Fitting a minibinder to the oligopeptide transport protein OppD

How does a small helical protein grip a surface where greasy and polar groups sit side by side? The site considered here, on the oligopeptide transport ATP-binding protein OppD from Alphaproteobacteria, mixes leucines and tryptophans with hydroxyls, arginines and exposed backbone. A binder has to cover the hydrocarbon while supplying partners for any polar groups it cuts off from water.

The target sequence: MTLPCDLLRLTSSEHLLLWCLRTVVQRGEDAEIHQGIVGAFEGEGEGTARALYRFLFLLGRGARRPILMEAPGCLRVTSDERRLLATLALTQSGLAQSGAEAPAEERPDVPRAALAAHLSWLVRGTATGPVTAAARALAHALLEQDHHLPLPASQAPAPVPEPGGRVRLRLVASVSAAPAAPHPEPLMRSAMPWPETAR

The starting minibinder, 74 residues long: MSSRERLVEAIREAVREARSPQELAERLAEMGVFDPDDIEDLKELHLALLEVFPDDASLAQYVYYHINHRRARR

Modelled complex:
Amino acid sequence: MTLPCDLLRLTSSEHLLLWCLRTVVQRGEDAEIHQGIVGAFEGEGEGTARALYRFLFLLGRGARRPILMEAPGCLRVTSDERRLLATLALTQSGLAQSGAEAPAEERPDVPRAALAAHLSWLVRGTATGPVTAAARALAHALLEQDHHLPLPASQAPAPVPEPGGRVRLRLVASVSAAPAAPHPEPLMRSAMPWPETAR
Amino acid sequence: MSSRERLVEAIREAVREARSPQELAERLAEMGVFDPDDIEDLKELHLALLEVFPDDASLAQYVYYHINHRRARR
Repeated sequence: MTLPCDLLRLTSSEHLLLWCLRTVVQRGEDAEIHQGIVGAFEGEGEGTARALYRFLFLLGRGARRPILMEAPGCLRVTSDERRLLATLALTQSGLAQSGAEAPAEERPDVPRAALAAHLSWLVRGTATGPVTAAARALAHALLEQDHHLPLPASQAPAPVPEPGGRVRLRLVASVSAAPAAPHPEPLMRSAMPWPETAR
Repeated sequence: MSSRERLVEAIREAVREARSPQELAERLAEMGVFDPDDIEDLKELHLALLEVFPDDASLAQYVYYHINHRRARR
């Protein structure tokens, strides 16, 4: 299911969200990454960035198992990444229901059940509440910025066992643990302007 | 000659004048060096961005996002 160019088939909003997730997981929340994330949003970029950090922190702390993500720029999209996108899309859909837009009972239990299934796969039961609340905050911030995530077209992806060893670049726990180590490069200059780093 | 090599050169040229990732995306979209509706061209563009920014794949994906976002705003 993870095809070589899945990244290119994402909608603009999905692509931005995945870029944010991958970049924070890889590099942490340092000031330069923060400015890149804020600059990608035209409205309340600060609030969106903070909601993103909280979601990733709680997700990593509550995860049942390592959540496998590719590095930024990789054309593949892992099943875990698709599950995160689906989780946020389903959460965003639930916000529309509670906003008095549609009678909750007439809309289906299917999105609620699908959301619960994704969360149960991703996090331990004790973390479900906090991660759900953080997901709602992030999904709401994206919606306020007019970033609508498409609902998943199918049920949860079949759990493909990552070849045990997997590639773990991965690393939600390391967002909470790895203080963006200064690999001594002028990294953050390239996050903004760049010519010095294009060499 | 490969389309990747042409894209790499176009990106390097635009980088010299651009002041931000958004401006780079704008210049690339305007240069007419790829077909934004052709997935194979988009793949080559993405890979060319990675070649230009080999130590900053996050920046490469960010530039690609802005190219795609400009297109999707119709």

None of these binders was made or assayed, so all structures and outcomes are computed predictions.

In the starting model, the binder's fourth helix lay against target His15 and Trp19, its third helix met target Cys5, Leu8 and Leu75, and its first two helices touched target Trp194. Each variant was built from the best design so far, called the parent, and compared with it.

1. Scored Y62S/Y64W. Predicted verdict: a large loss. In the binder's fourth helix, Tyr62 had rested on target Trp19 and Ala40 and hydrogen-bonded to the Gly36 backbone, while Tyr64 had covered target Leu8 and His15. The variant had no reliable pose. Removing one ring may have left a gap, or enlarging the other may have caused crowding.

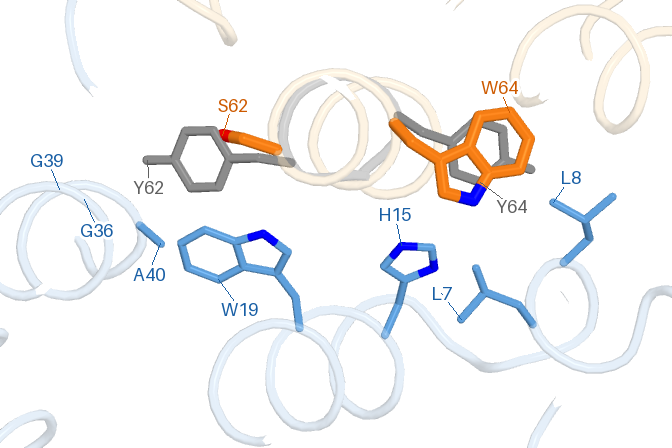
Y62S/Y64W laid onto the parent's pose, with old side chains gray, new ones orange, and target residues, including Leu8, His15, Trp19 and Ala40, blue. Here and below, any dashes link polar atoms that lie close in one sampled model; the text follows the consensus of the predictions, so the two can differ.

2. As far as predicted binding went, I39L/K43L was beneficial. In the binder's third helix, Ile39 had touched target Leu8, and Lys43 target Cys5. Leu39 reached both, and Leu43 lay against target Met1, Cys5, Leu8 and Leu75. Trading a charge for hydrocarbon plausibly suited this oily patch, although neither change was tested alone. This variant became the parent.

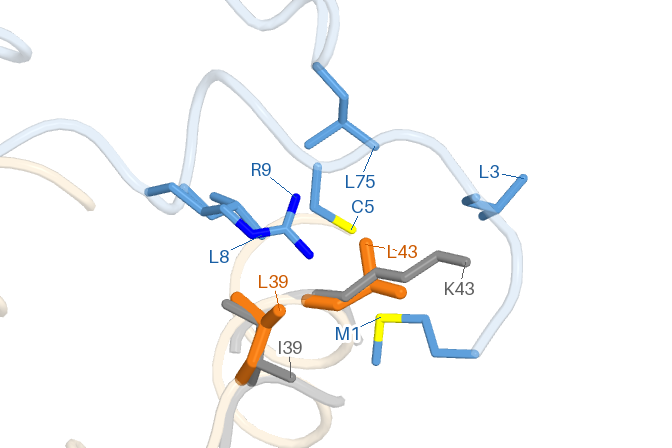
I39L/K43L with target Met1, Cys5, Leu8 and Leu75.

3. Computed affinity following H46S/F53Q turned out much lower. His46, in the binder's third helix, had nestled against target Leu8, Gly73 and Leu75 and hydrogen-bonded to the Gly73 backbone. The binder's loop residue Phe53 had no consistent partner. The variant could not be placed with confidence, but serine was probably too short to do the histidine's job, and losing Phe53 may have added to the cost.

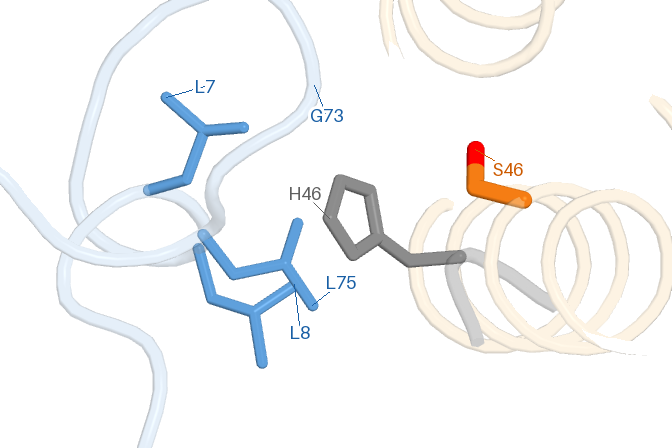
H46S with target Leu7, Leu8, Gly73 and Leu75.

4. Scoring S20N/S58D suggested far poorer predicted binding. The binder's Ser20 sat in a loop without lasting target contact, whereas Ser58, in the fourth helix, had hydrogen-bonded to target Trp19 and Thr23 and fitted against Pro72. No trustworthy pose emerged. Aspartate seems the likelier culprit, since it adds bulk and charge and cannot donate a hydrogen bond as a hydroxyl does.

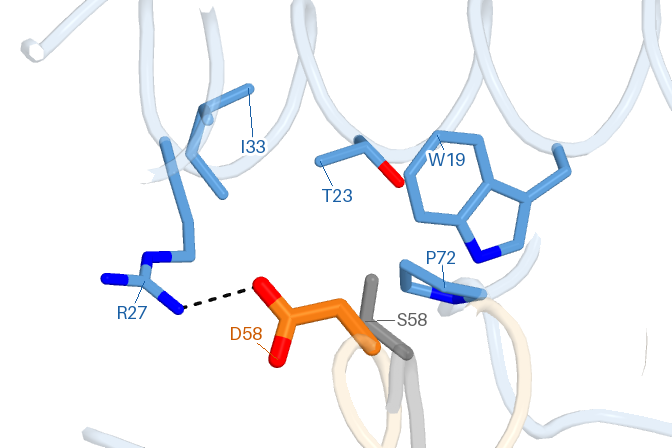
S58D with target Trp19, Thr23 and Pro72.

5. After R19A/D56L, the binder showed a large loss in predicted affinity relative to the parent. Of these two binder loop residues, Arg19 had no regular partner, while Asp56 had formed a salt bridge with target Arg27. Leucine cannot keep that charge pairing, which may explain the result, though the variant's pose was uncertain and the changes were not separated.

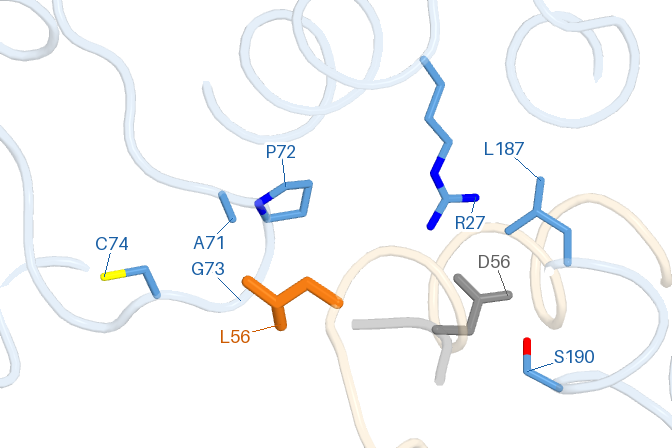
D56L laid onto the parent's pose, with target Arg27, Pro72 and Ser190.

6. Following Q22E/L39I, the binder was predicted to bind much more weakly. Its second-helix Gln22 had only grazed target Gly39, and Glu22 made no stable contact. Binder Ile39 met target Cys5 and Leu8, just as Leu39 had. The pose shifted, bringing binder Val15 onto target Trp194 and Ala198. These contacts did not explain so large a drop.

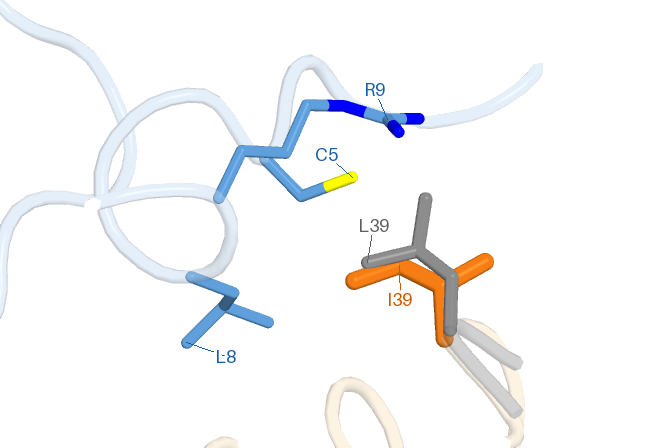
L39I with target Cys5, Leu8 and Arg9.

7. Scored L43A/H69Y. Predicted verdict: a heavy loss. Where binder Leu43 had covered target Met1, Cys5, Leu8 and Leu75, alanine merely brushed Cys5 and Leu8. In the binder's fourth helix, His69 had hydrogen-bonded to target Ser12, but tyrosine only skimmed Ser12 and Glu42. The thinner packing, the missing bond or both could have been responsible.

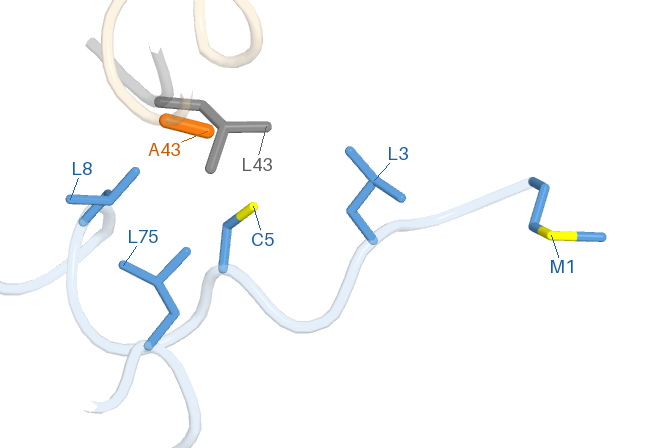
L43A with target Met1, Cys5, Leu8 and Leu75.

8. For modelled binding to the target, S3L/Y64S was beneficial. Binder position 3, in the first helix, had no persistent contact before or after. Binder Tyr64 had leaned on target Leu8 and His15, whereas serine hardly reached Leu8. The pose moved, and binder Leu39 gained target Leu3, binder Asn68 bonded to the target's Leu8 backbone, and binder His69 met target Thr11. Hydrogen bonds from binder Tyr62 to target Gly36 and from binder His69 to target Ser12 dropped away. A smaller residue at 64 may have let the helix settle differently, though an indirect effect of Leu3 in the binder remained possible. Both changes were carried forward.

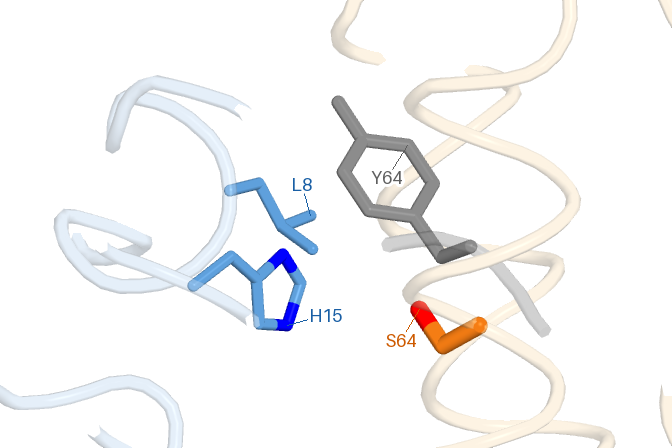
Y64S with target Leu8 and His15.

9. Predicted affinity following V15A/N68K turned out essentially unchanged. Binder Lys68 kept the asparagine's hydrogen bond to the target's Leu8 backbone, added bonds to the Leu10 backbone and His15, and lay along Ser12 and His15. In the binder's first helix, Ala15 grazed target Trp194, where valine had by now no steady contact. The pose also shifted, and losses such as binder Ala18 leaving target Trp194 may have offset the new bonds. The parent was kept.

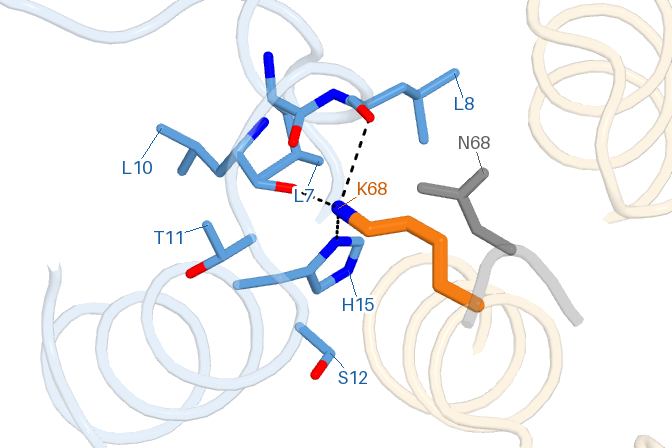
N68K with target Leu8, Leu10, Ser12 and His15.

10. Scoring A18E/L47F pointed to far poorer computed binding. The binder's loop residue Ala18 had sat against target Trp194, and its third-helix Leu47 had lightly touched target Leu75. With no dependable pose for the variant, a charge beside the tryptophan and a ring too bulky for position 47 were both plausible causes.

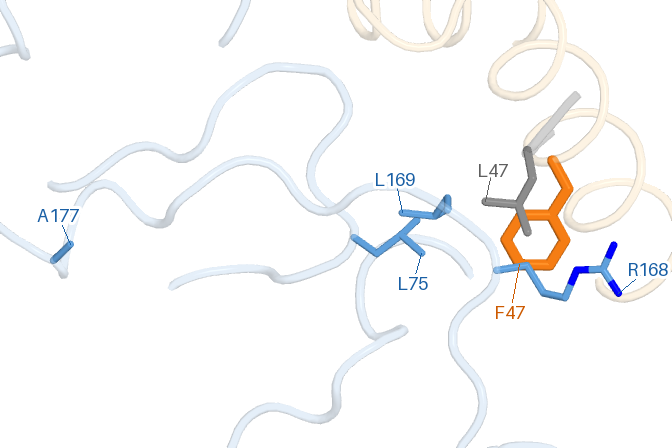
L47F with target Leu75, Arg168, Leu169 and Ala177.

11. After S58P/Q61L, expected affinity fell far below the parent's. In the binder's fourth helix, Gln61 had fitted among target Leu7, His15, Trp19 and Gly73 and hydrogen-bonded to the Gly73 backbone, which a leucine side chain cannot do. Proline at binder position 58 removed both the hydroxyl and the backbone NH from a residue that had bonded to target Trp19 and Thr23. Either loss might explain why no convincing pose was found.

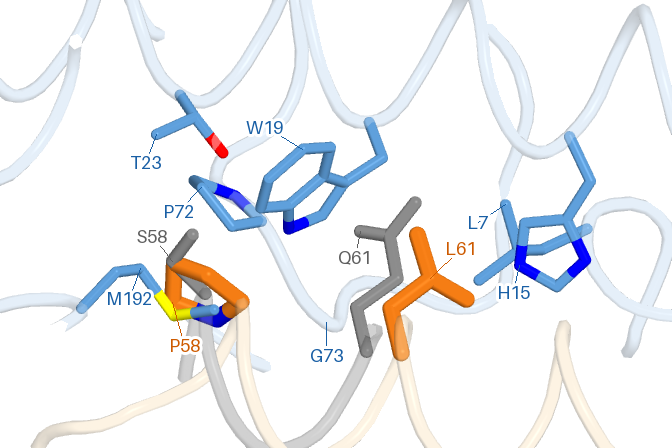
S58P/Q61L laid onto the parent's pose, with target His15, Trp19, Thr23 and Gly73.

12. Following Q61L/Y65Q, the binder was expected to hold the target far more weakly. Besides again losing the Gln61 amide, it gave up Tyr65, whose ring, one helical turn along, had covered target Ser12, His15 and Leu16. The pose was unresolved. Glutamine probably could not replace that broad surface, but the blame could not be divided.

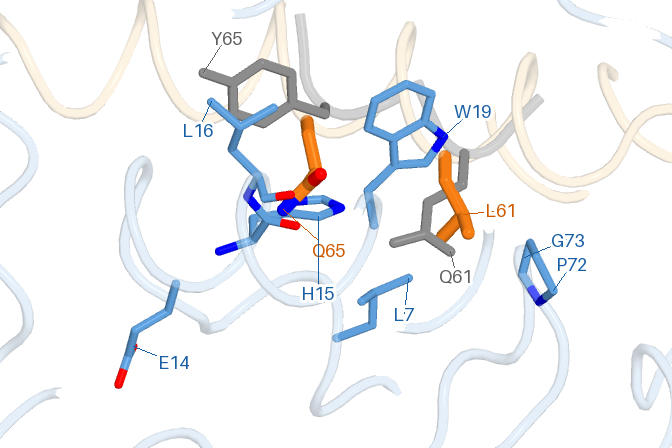
Q61L/Y65Q laid onto the parent's pose, with target His15, Leu16, Trp19 and Gly73.

13. Scored R19V/L42V. Predicted verdict: neutral. Before and after, binder loop position 19 just brushed target Trp194, and third-helix position 42 just brushed target Leu8. Binder Ala18 and Leu39 lost their respective contacts with target Trp194 and Leu3 at no evident cost. The changed positions appeared peripheral, and the parent stayed.

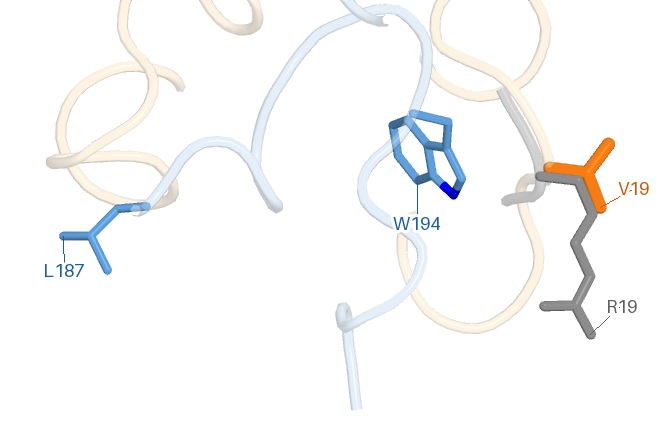
R19V with target Leu187 and Trp194.

14. As far as predicted binding went, Y65Q/N68L was strongly detrimental. The binder lost the ring that had lain over target Ser12, His15 and Leu16, along with the asparagine that had bonded to the target's Leu8 backbone. No clear pose remained. A second large loss involving Y65Q suggested that the tyrosine mattered, although it was never changed alone.

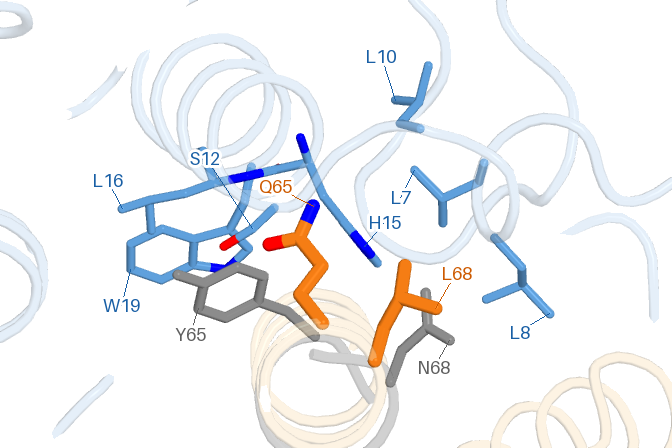
Y65Q/N68L laid onto the parent's pose, with target Leu8, Ser12, His15 and Leu16.

15. Modelled affinity following L39I/Y62F turned out about the same. Binder Phe62 kept the tyrosine's contacts with target Trp19 and Ala40, though not Met192. Binder Ile39 kept target Leu8 and exchanged Leu3 and Cys5 for Arg9, while a shift in pose cost binder Asn68 and His69 some contacts. The hydroxyl at 62 thus looked dispensable, and isoleucine at 39 was tolerated here, hinting that variant 6 had suffered from Q22E or from its different background. Neither change was retained.

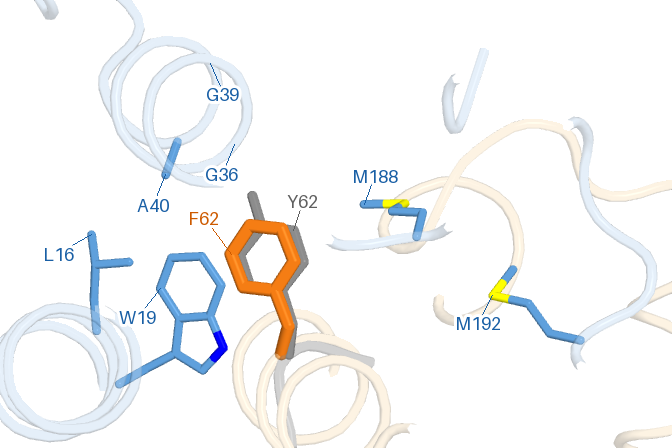
Y62F with target Trp19, Gly36, Ala40 and Met192.

16. Scoring L50Y/Q61W suggested much poorer predicted binding. The binder's third-helix Leu50 had only a glancing contact with target Gly73, the residue whose backbone bonded to binder Gln61. The variant could not be positioned reliably. Two large rings may have overfilled this spot while also removing the glutamine's hydrogen bond.

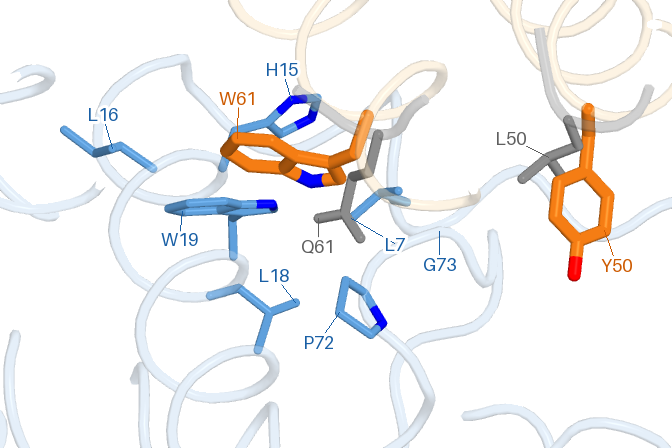
L50Y/Q61W with target Leu7, His15, Trp19 and Gly73.

17. After L24F/E40L, the binder showed a steep loss in computed affinity. Its second-helix Leu24 had rested on target Trp194, and its third-helix Glu40 on target Leu3, but neither replacement held a steady contact. In the shifted pose, binder Pro21 gained target Met188, while binder Gln61 and Tyr62 lost packing against target Gly73 and Ala40, respectively. The added hydrocarbon apparently disturbed the fit.

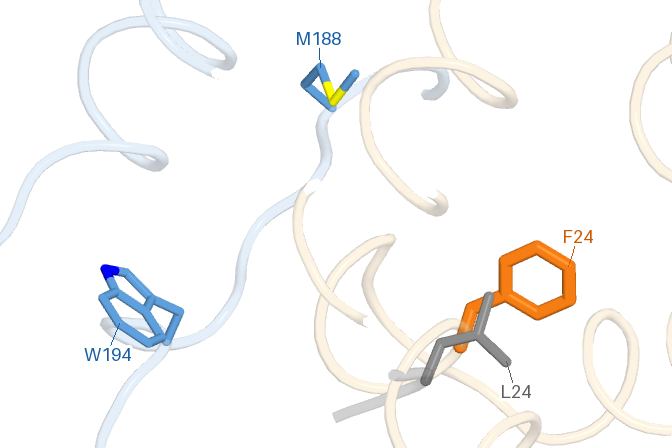
L24F with target Met188 and Trp194.

18. Following E40W/D56S, the binder was predicted to bind far more weakly. Its Glu40 had lain against target Leu3, and its Asp56 by now only skirted target Arg27, Arg189, Ser190 and Ala191. The variant had no credible pose, and these modest contacts did not readily explain why. The tryptophan's bulk or the removal of two negative charges may have contributed.

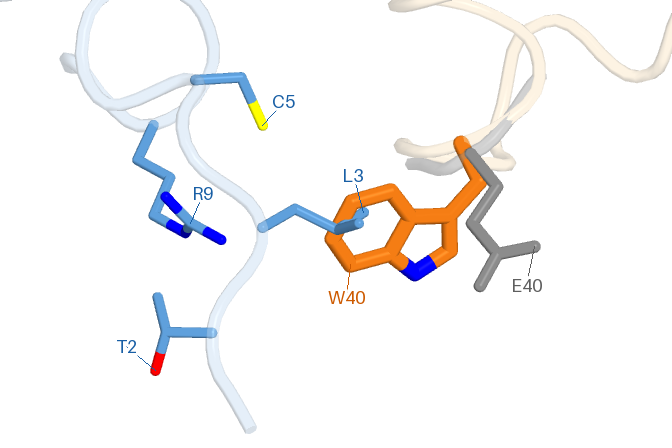
E40W laid onto the parent's pose, with target Thr2, Leu3, Cys5 and Arg9.

The best design overall was variant 8, which carried S3L/I39L/K43L/Y64S. It was predicted to bind far better than the starting design, and its interface was modelled with confidence.

Its sequence: MSLRERLVEAIREAVREARSPQELAERLAEMGVFDPDDLEDLLELHLALLEVFPDDASLAQYVSYHINHRRARR

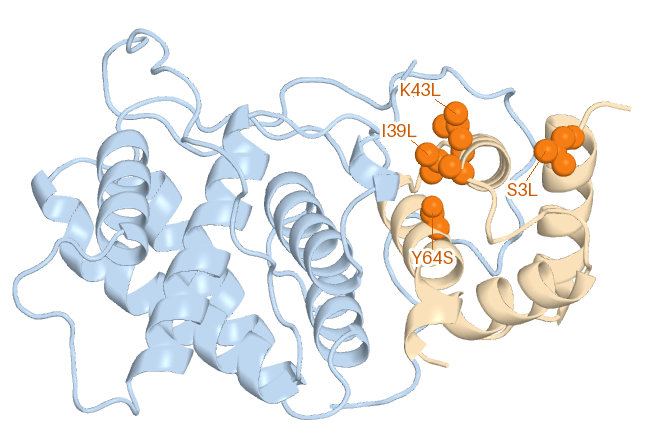
The whole final complex, with the target pale blue, the binder pale orange, and side chains that differ from the start as orange spheres.

What did this target want from a binder? The predictions favored a fourth helix that combined well-placed polar groups with aromatic rings: a small Ser58 bonding to target Trp19 and Thr23, Gln61 reaching the target's Gly73 backbone, tyrosine or phenylalanine at 62 against target Trp19, and Tyr65 over target His15 and Leu16. Serine suited binder position 64, while asparagine or lysine at 68 and histidine at 69 offered further hydrogen bonds. On the third helix, the favored design put leucines at 39 and 43 over the patch around target Leu8, with His46 also bonding to target Gly73. Binder Ala18, Pro21 and Leu24 gave target Trp194 a compact nonpolar seat.

Because changes came in pairs, the lesson at any single position remains an inference. Still, the predictions argued against shrinking binder residues 43, 46, 62 or 65, replacing the polar groups at 56, 58 or 61, putting a negative charge at 18 or 22, and forcing large rings into 24, 40, 47 or 50.